# Refining a minibinder against serine/threonine-protein kinase B

The surface covered by the binder lay across several strands and their adjoining loops, where aromatic and small nonpolar side chains sat among positively charged ones. It belonged to serine/threonine-protein kinase B from Actinomycetes, represented by a sequence that may be a single domain of the protein.

Target sequence: MMSAMGRVVTAKENLASRRRYAALHRESFDGGDLVSVRLQQLWFTRCSFRGADLRQATLDGCRFKLCDLRGANLSGASLRGVSFAGCDLTGADLRGADLTGARFGQVLTGTPPHGLTTTTGIKLDNAVLRDLQFDQVIGWPLTG

The binder was a helical miniprotein of 64 residues.

Starting sequence: MEEIKKEIRDFVKKYPNPDFIGAMVNYFVNKYGFEDIKDLIKLAEKYWFGKISKEEFLKELDKL

The two are predicted to dock like this:
């Protein structure tokens, strides 16, 4: 990513500059420093955030379809009304995250498990889990 | 609104891959300054996730 003046734009600057509802396809932010980034209801298709540092980020209303978030650090993030469809959240850290109204589900793309969101090993200690919606997820930890 | 619907119909018919519907919504927010697009966003989301077909999307669009 390059600015108009030719300098390299950081992943944080790139994403923070995207207009509300902007669509991103097949972009990689693996291992990226996205701490405290504020995103404006972005739509991600087949993007990757493997091991990305999203601590304290504001991702409210963002939509993720077929995205790879394995090992992403989302601790303390605001994820109100976020949608994960067909995403891989294996080992993602959501401790202390606010997931009020979040949706975890599937993309209707043929035979399961294709299109199901995977949450195996997801860390949820102290997360806010109010009004969650599920549509066939793999590995959601039992609560209570 | 009828001009916006026509442009959306033309876009979806020309580019039937639902992955691009979010870019179209972003384009119209910026072009027309449309402040209340919640129903369009909800409909586009259903299409984007594959919950409704192109034909179902176009039919419901006409009702907005």
């Amino acid at each position: 990513m390059m600015s108009a003046m030719g300098r390299v734009v950081t992943a944080k600057e790139n994403l923070a500059s995207r207009r509300r509802y902007a669509a991103l396809h097949r972009e990689s932010f693996d291992g990226g420093d996205l701490v405290s980034v504020r995103l404006q209801q972005l739509w991600f298709t087949r993007c990757s955030f493997r091991g990305a540092d999203l601590r304290q980020a504001t991702l409210d209303g963002c939509r993720f379809k077929l995205c790879d978030l394995r090992g992403a650090n989302l601790s303390g993030a605001s994820l109100r009304g976020v949608s994960f469809a067909g995403c891989d959240l294996t080992g993602a850290d959501l401790r202390g995250a606010d997931l009020t109204g979040a949706r975890f589900g599937q993309v209707l793309t043929g035979t399961p498990p294709h299109g199901l969101t995977t949450t195996t090993g997801i860390k949820l200690d102290n997360a806010v889990l109010r009004d969650l919606q599920f549509d066939q997820v793999i590995g959601w930890p039992l609560t209570g | 609104m009828e001009e916006i619907k026509k442009e959306i119909r033309d876009f979806v018919k020309k580019y039937p891959n639902p992955d691009f519907i979010g870019a179209m919504v972003n384009y119209f927010v910026n072009k027309y300054g449309f402040e209340d697009i919640k129903d369009l966003i909800k409909l586009a989301e259903k299409y984007w996730f594959g919950k409704i077909s192109k034909e179902e999307f176009l039919k419901e669009l006409d009702k907005l």

All structures and binding effects described here were calculated, and none was measured. Each step made one or more substitutions in the parent, meaning the best design up to that point, and only an improvement replaced it. The starting design could not be placed reliably on the target, so it offered no contacts for comparison.

## Step 1: G22D

G22D left predicted binding about the same, and the starting design remained the parent. The substitution put a short acidic side chain in place of a glycine in binder helix 2. Neither version had a dependable position on the target, so contacts could not explain the result.

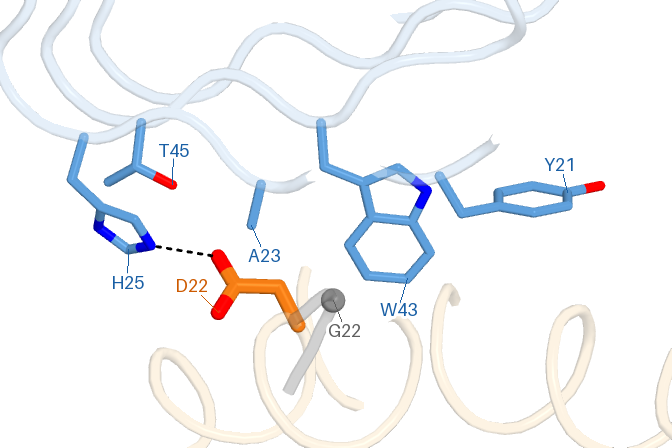
G22D is shown with target Tyr21, Ala23, His25 and Trp43, with the old side chain gray, the new one orange and target residues blue. Here and below, any dashes link polar atoms that lie close in one sampled model; the text goes by what most predictions agree on, which may be fewer bonds.

## Step 2: F34I+W48S

F34I+W48S was disfavored by the calculation and dropped. Binder helix 3 lost two aromatic rings, one to a branched aliphatic group and the other to a small hydroxyl-bearing side chain. Losing nonpolar surface may have mattered, but the binding mode stayed uncertain and the two effects could not be separated.

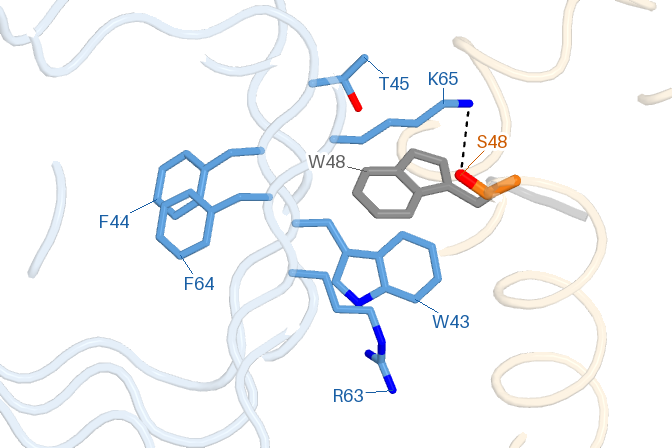
W48S is shown with target Trp43, Thr45, Arg63 and Lys65.

## Step 3: N30H

N30H was predicted to be harmless but no real help, and it was not kept. In helix 2, the binder's His30 lay against target Arg19 and hydrogen-bonded to it, whereas Asn30 had no assignable partner. A plausible contact alone did not make a better design.

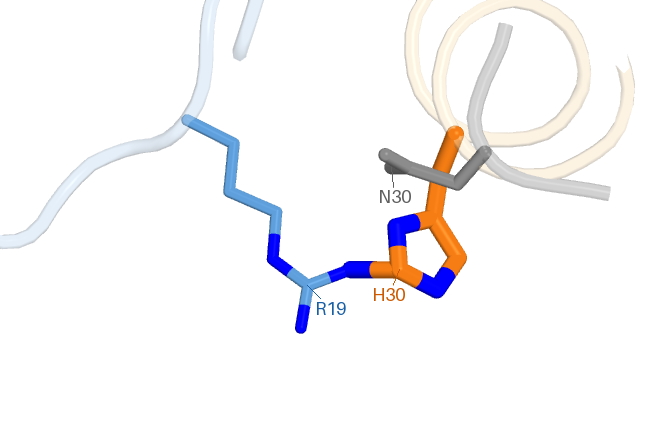
N30H is shown beside target Arg19.

## Step 4: A44D+E45K+F49L

Predicted binding was weaker with A44D+E45K+F49L, so the parent stood. Within binder helix 3, an alanine became acidic, its neighbor reversed charge, and a phenylalanine gave way to leucine. With no trustworthy placement before or after, none of these could be singled out.

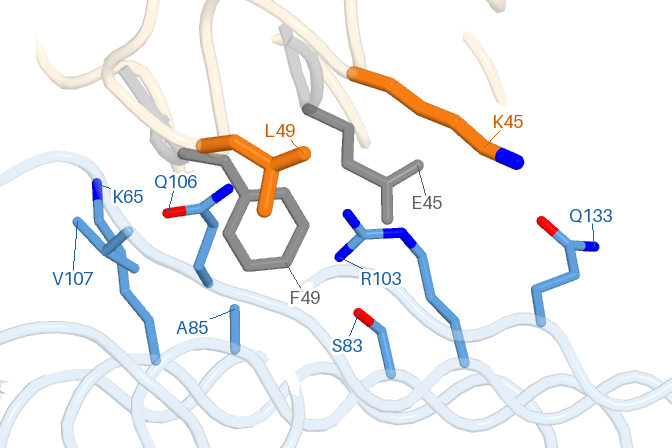
F49L and E45K are shown with target Lys65, Ser83, Ala85 and Arg103.

## Step 5: D19N+F20L+V25Q

D19N+F20L+V25Q was expected to reduce affinity and was discarded. Binder helix 2 gave up a negative charge and an aromatic ring, and a nonpolar valine became a polar glutamine. The modelled complex remained too uncertain to show which change mattered.

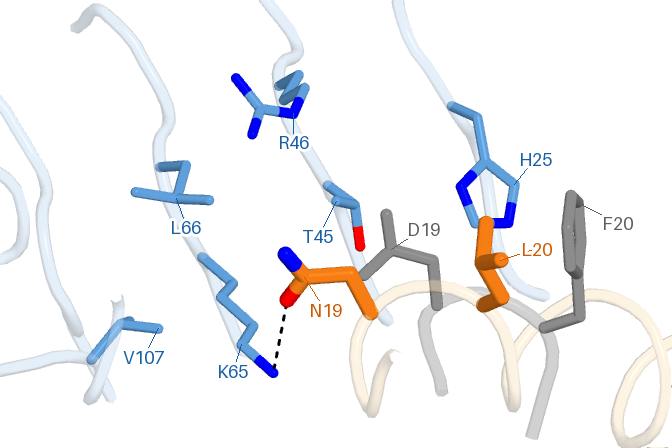
D19N and F20L are shown with target His25, Thr45, Arg46 and Lys65.

## Step 6: D19Q+V25N+A44F

D19Q+V25N+A44F was predicted to be harmful, leaving the parent unchanged. As in step 5, amides replaced the binder's Asp19 and Val25, this time alongside a bulky ring in helix 3. The repetition hinted that the charge or the nonpolar side chain was useful, although no reliable contacts supported that inference.

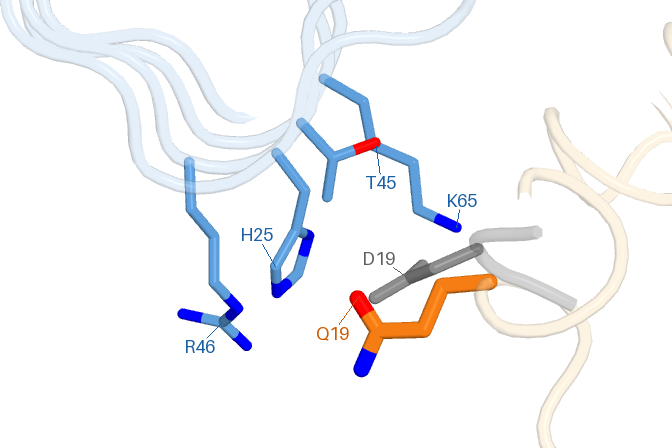
D19Q is shown with target His25, Thr45, Arg46 and Lys65.

## Step 7: N30Y+F49V

N30Y+F49V was expected to enhance affinity, and this variant became the parent. The binder now took a defined position. Its Tyr30 in helix 2 rested against target Arg19 and formed a hydrogen bond with it, a common pairing for tyrosine and arginine. Its Val49 in helix 3 met target Ala85, while the valine's backbone hydrogen-bonded to that of target Leu108. A side chain smaller than phenylalanine may have let the backbones settle more comfortably, but the credit belonged to the pair.

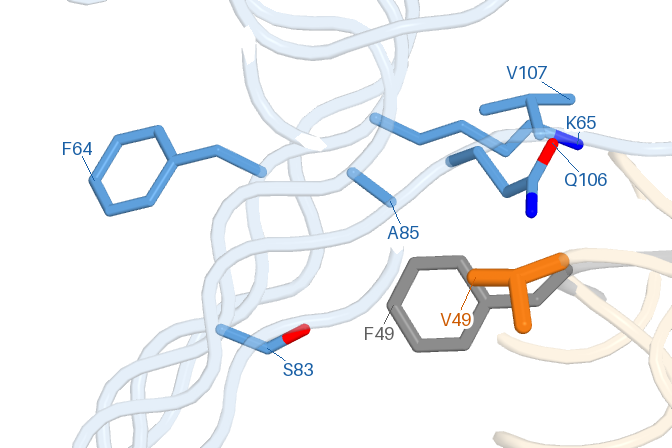
F49V is shown with target Lys65, Ser83, Ala85 and Val107.

## Step 8: Y30R+E45A

The calculation disfavored Y30R+E45A, and the parent was retained. In the parent, binder Glu45 in helix 3 made salt bridges with target Arg63 and Arg103 and a hydrogen bond with target Ser83. Alanine could supply none of these, and arginine at binder position 30 risked repelling target Arg19. Either might explain why the variant had no well-defined placement.

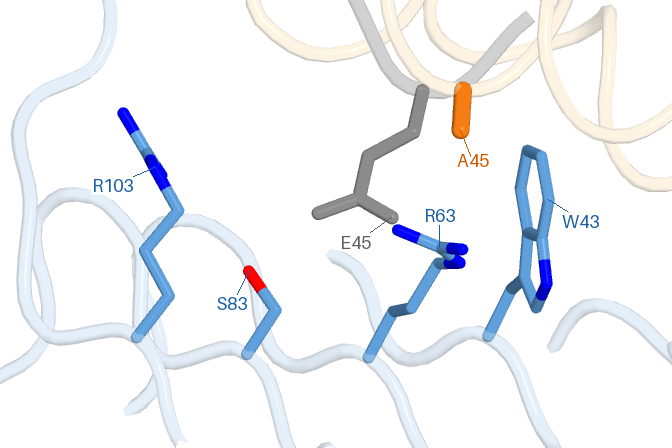
E45A is shown with target Trp43, Arg63, Ser83 and Arg103.

## Step 9: E2K+Y30N+V49F

With E2K+Y30N+V49F, predicted binding was weaker, and the variant was set aside. It undid both substitutions from step 7, and the binder's position became uncertain again. Because binder Glu2 in helix 1 had no consistent contact with the target, the reversions were the likelier cause.

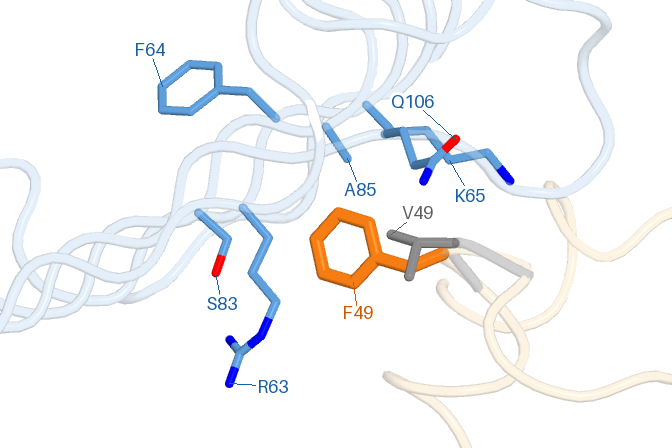
V49F is shown with target Arg63, Lys65, Ser83 and Ala85.

## Step 10: Y30N+I37D+W48E

Y30N+I37D+W48E was expected to reduce affinity greatly and was rejected. The parent's Trp48 lay against target Trp43, Phe44, Arg63, Phe64 and Lys65 and hydrogen-bonded to target Thr45, while its Ile37 touched target Tyr21. Turning both helix 3 residues into acids probably sacrificed much nonpolar contact, on top of losing the binder's Tyr30. The variant could not be positioned with confidence.

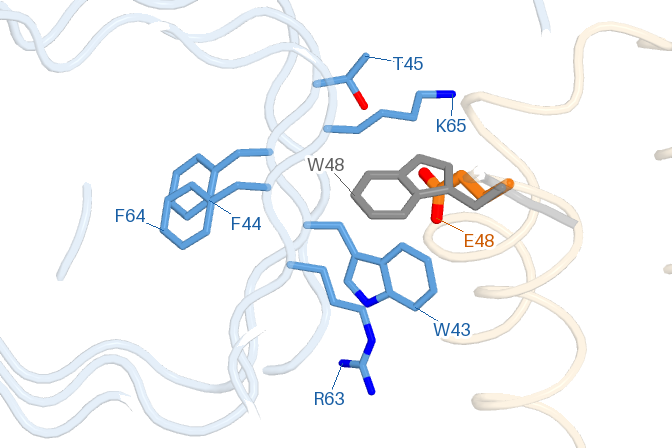
W48E is laid onto the parent's pose, with target Trp43, Thr45, Arg63 and Lys65.

## Step 11: Y30L+V49A

Y30L+V49A was strongly disfavored by the calculation and went no further. Leucine lacked the polar group that tyrosine offered target Arg19, and alanine had less reach than valine toward target Ala85. Either loss could have contributed, but the variant's binding mode was unresolved.

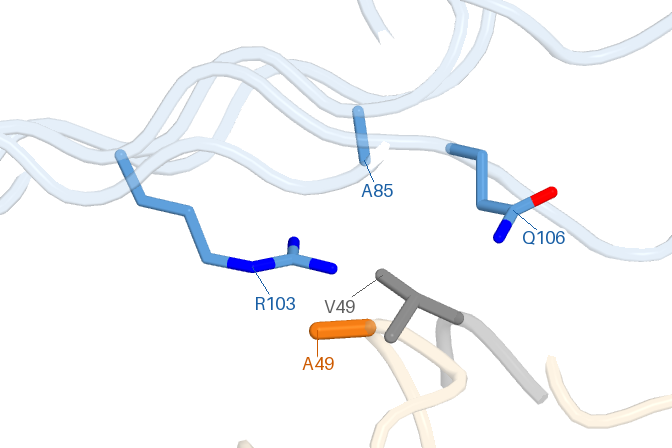
V49A is shown with target Ala85, Arg103 and Gln106.

## Step 12: Y30R+A44K+G50V

Y30R+A44K+G50V was predicted to be very harmful, so the parent stayed. Binder Ala44 had grazed target Trp43, and Gly50, in the loop after helix 3, had brushed target Leu108 and Thr109. The variant enlarged both, replaced the tyrosine facing target Arg19, and could not be placed reliably. Crowding, or added positive charge near an arginine-rich surface, was a possible reason.

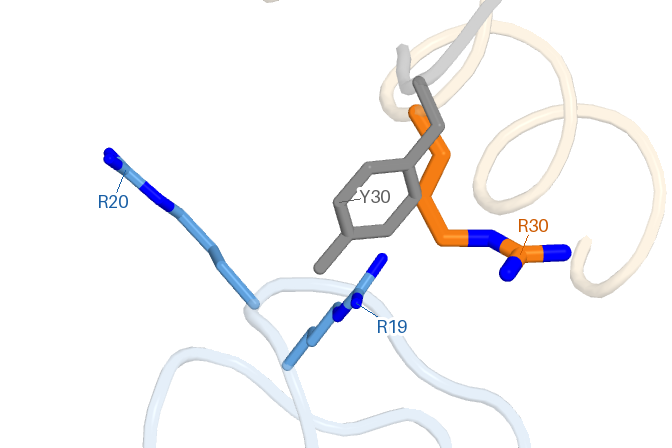
Y30R is laid onto the parent's pose, with target Arg19 and Arg20.

## Step 13: G22P+N26S+V49L

Predicted binding was stronger with G22P+N26S+V49L, and all three were carried forward. Near the start of binder helix 2, where proline is often tolerated, Pro22 sat against target Ala23 and Trp43, which glycine had only skimmed. Binder Ser26 traded the asparagine's contacts with target Tyr21 and Ala22 for a hydrogen bond to target Arg19.

Binder Leu49 preserved valine's interactions and also reached target Lys65, whose long hydrocarbon stem can suit a nonpolar neighbor. Elsewhere, binder Glu45 gained contact with target Trp43, and binder Trp48 lost it with target Phe44. The share owed to each substitution was unknown.

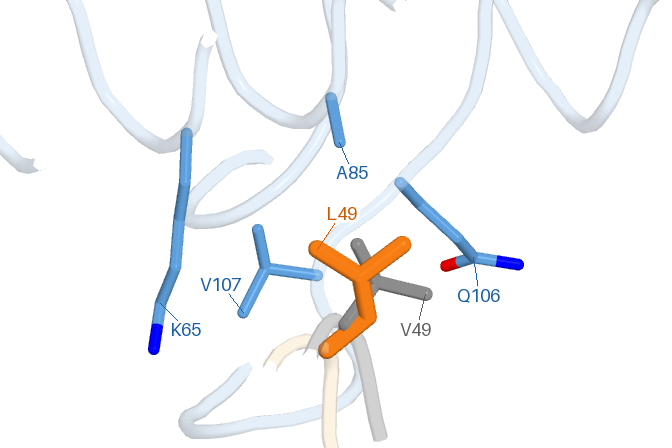
V49L is shown with target Lys65, Ala85, Gln106 and Val107.

## Step 14: D19E

D19E was expected to reduce affinity and was not adopted. Binder Asp19 in helix 2 had nestled against target His25 and Thr45 while forming salt bridges with target Arg46 and Lys65. Glutamate kept only the bridge to Arg46, and among other shifts binder Trp48 lost its hydrogen bond to target Thr45. Since the charge was unchanged, the extra methylene group apparently spoiled the fit.

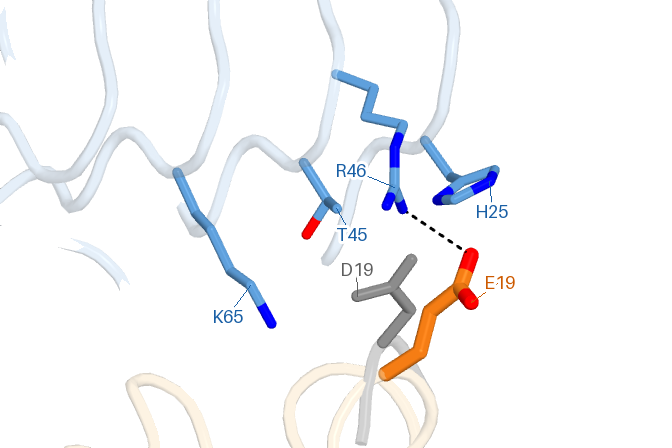
D19E is shown with target His25, Thr45, Arg46 and Lys65.

## Step 15: A44L

A44L made predicted binding much weaker, and alanine stayed. Binder Ala44 had made only glancing contact with target Trp43, yet the larger leucine found no consistent partner at all. One helical turn away, binder Trp48 lost its hydrogen bond to target Thr45 and its contact with target Phe64. The added bulk may have disturbed how helix 3 was seated.

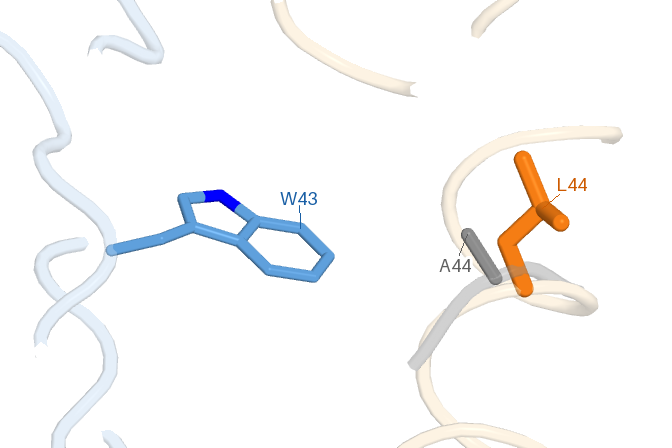
A44L is shown beside target Trp43.

## Step 16: E45A

On its own, E45A was predicted to be very harmful, and it was discarded. Binder Ala45 still touched target Trp43 and Arg63, but the salt bridges to target Arg63 and Arg103 and the hydrogen bond to target Ser83 were gone. Binder Trp48 also drew away from target Phe64. Unlike step 8, this isolated the glutamate, suggesting that its value lay in pairing with the arginines.

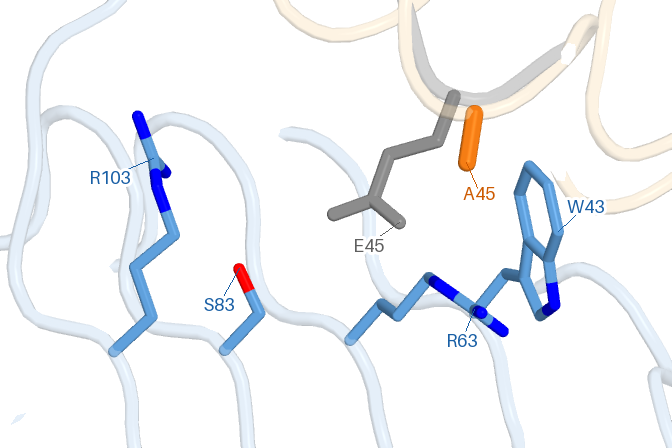
E45A is shown among target Trp43, Arg63, Ser83 and Arg103.

## Step 17: A23F

A23F was favored by the calculation and entered the parent. Alanine at this helix 2 position had scarcely reached the target's own Ala23, whereas phenylalanine covered both that residue and target His25. Binder Phe20 also gained contact with His25, while binder Pro22 lost contact with target Ala23. The ring probably filled space that a methyl group had left open.

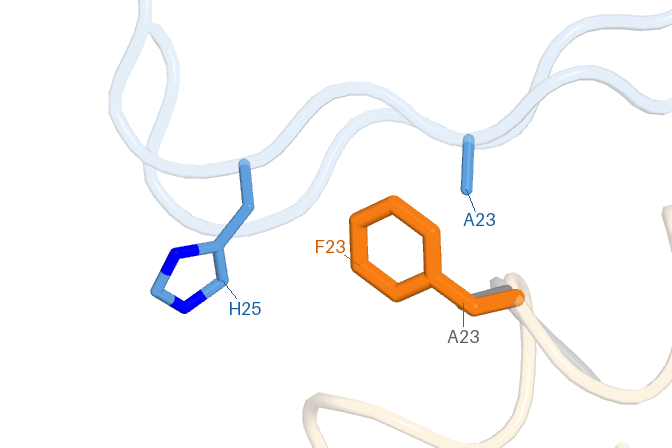
A23F is shown with target Ala23 and His25.

## Step 18: Y30N+F34I+G50N

Y30N+F34I+G50N was predicted to be helpful and became the parent. Binder Asn50 lay against target Val107 and Leu108 and hydrogen-bonded to the Leu108 backbone, engaging a loop that glycine had hardly reached. Binder Ile34 kept the phenylalanine's contact with target Tyr21 and added target Arg20. Binder Val25 also met Tyr21, and binder Ser26 hydrogen-bonded to its backbone.

Binder Asn30 only brushed target Arg19 and Arg20, so the tyrosine's closer contact with Arg19 was dispensable in this setting. Both Y30N and F34I had appeared in disfavored variants, a reminder that a combination's outcome need not apply to each member.

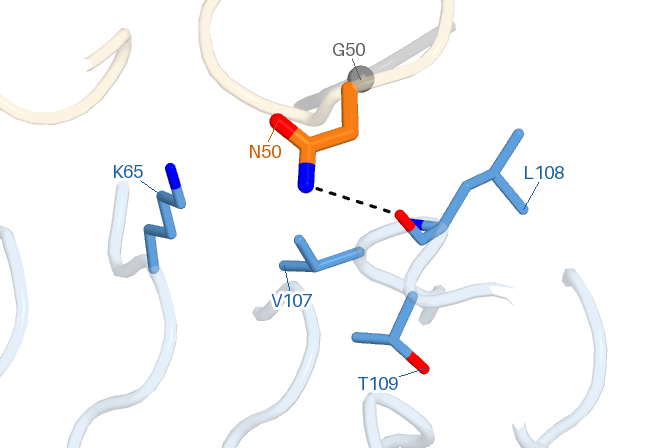
G50N is shown with target Lys65, Val107, Leu108 and Thr109.

## Step 19: V25I+S26T+L49F

V25I+S26T+L49F was expected to reduce affinity sharply, and the parent was kept. Binder Ile25 retained target Tyr21 but lost target Trp43, Thr26 added a hydrogen bond to the backbone of target Ala23, and Phe49 had the same partners as leucine. Some contacts appeared elsewhere, while binder Asp19 and Phe20 lost close packing with target Arg46 and His25, respectively. These mixed changes did not explain so large a decline, though three enlarged side chains may have strained the fit.

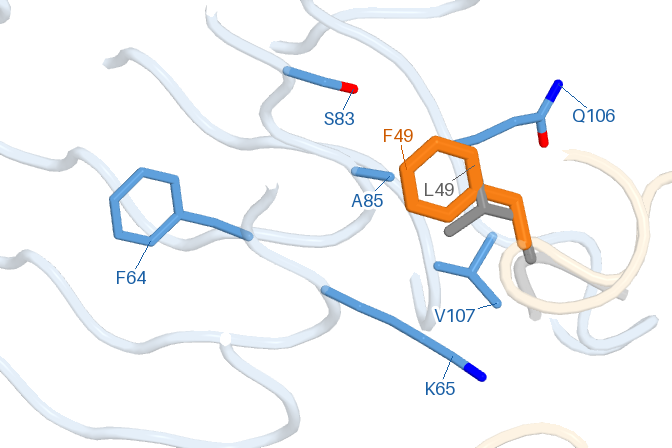
L49F is shown with target Phe64, Lys65, Ala85 and Val107.

## The resulting design

The best design came from step 18, and its predicted binding was far stronger than that of the start. It carried G22P+A23F+N26S+F34I+F49L+G50N, with binder position 30 back at its original asparagine, and its interface was modelled with confidence.

Final sequence: MEEIKKEIRDFVKKYPNPDFIPFMVSYFVNKYGIEDIKDLIKLAEKYWLNKISKEEFLKELDKL

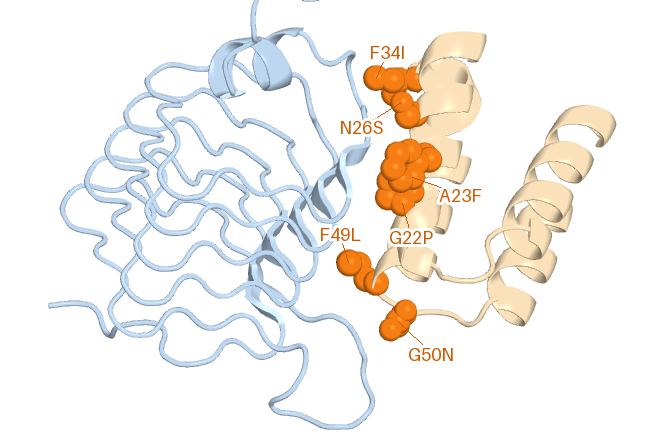
The whole final complex is shown with the target pale blue, the binder pale orange and side chains that differ from the start as orange spheres.

## What the target wanted from a binder

The predictions favored well-placed acids facing the target's basic residues. Binder Asp19 paired with target Arg46 and Lys65, where the longer glutamate did worse, and binder Glu45 paired with target Arg63 and Arg103. A further salt bridge, from binder Lys51 to target Asp135, was never tested.

The predictions also favored broad nonpolar coverage. Binder Trp48 spanned target Trp43, Thr45, Arg63 and Lys65, and both variants that replaced it fared worse, although each had other substitutions. An aromatic ring at binder position 23, over target Ala23 and His25, helped by itself. Binder Pro22, Val25, Val29, Ile34 and Ile41 together supplied aliphatic surface for target Tyr21 and Trp43.

Other preferences rested on combinations: a medium aliphatic side chain at binder position 49, and small polar residues, Ser26 and Asn50, that hydrogen-bonded to the target's backbone. The calculations argued against bulk at binder position 44, lengthening Asp19 and removing the acid of Glu45. Less certainly, they disfavored phenylalanine or alanine at binder position 49 and new positive charge facing the target's arginines.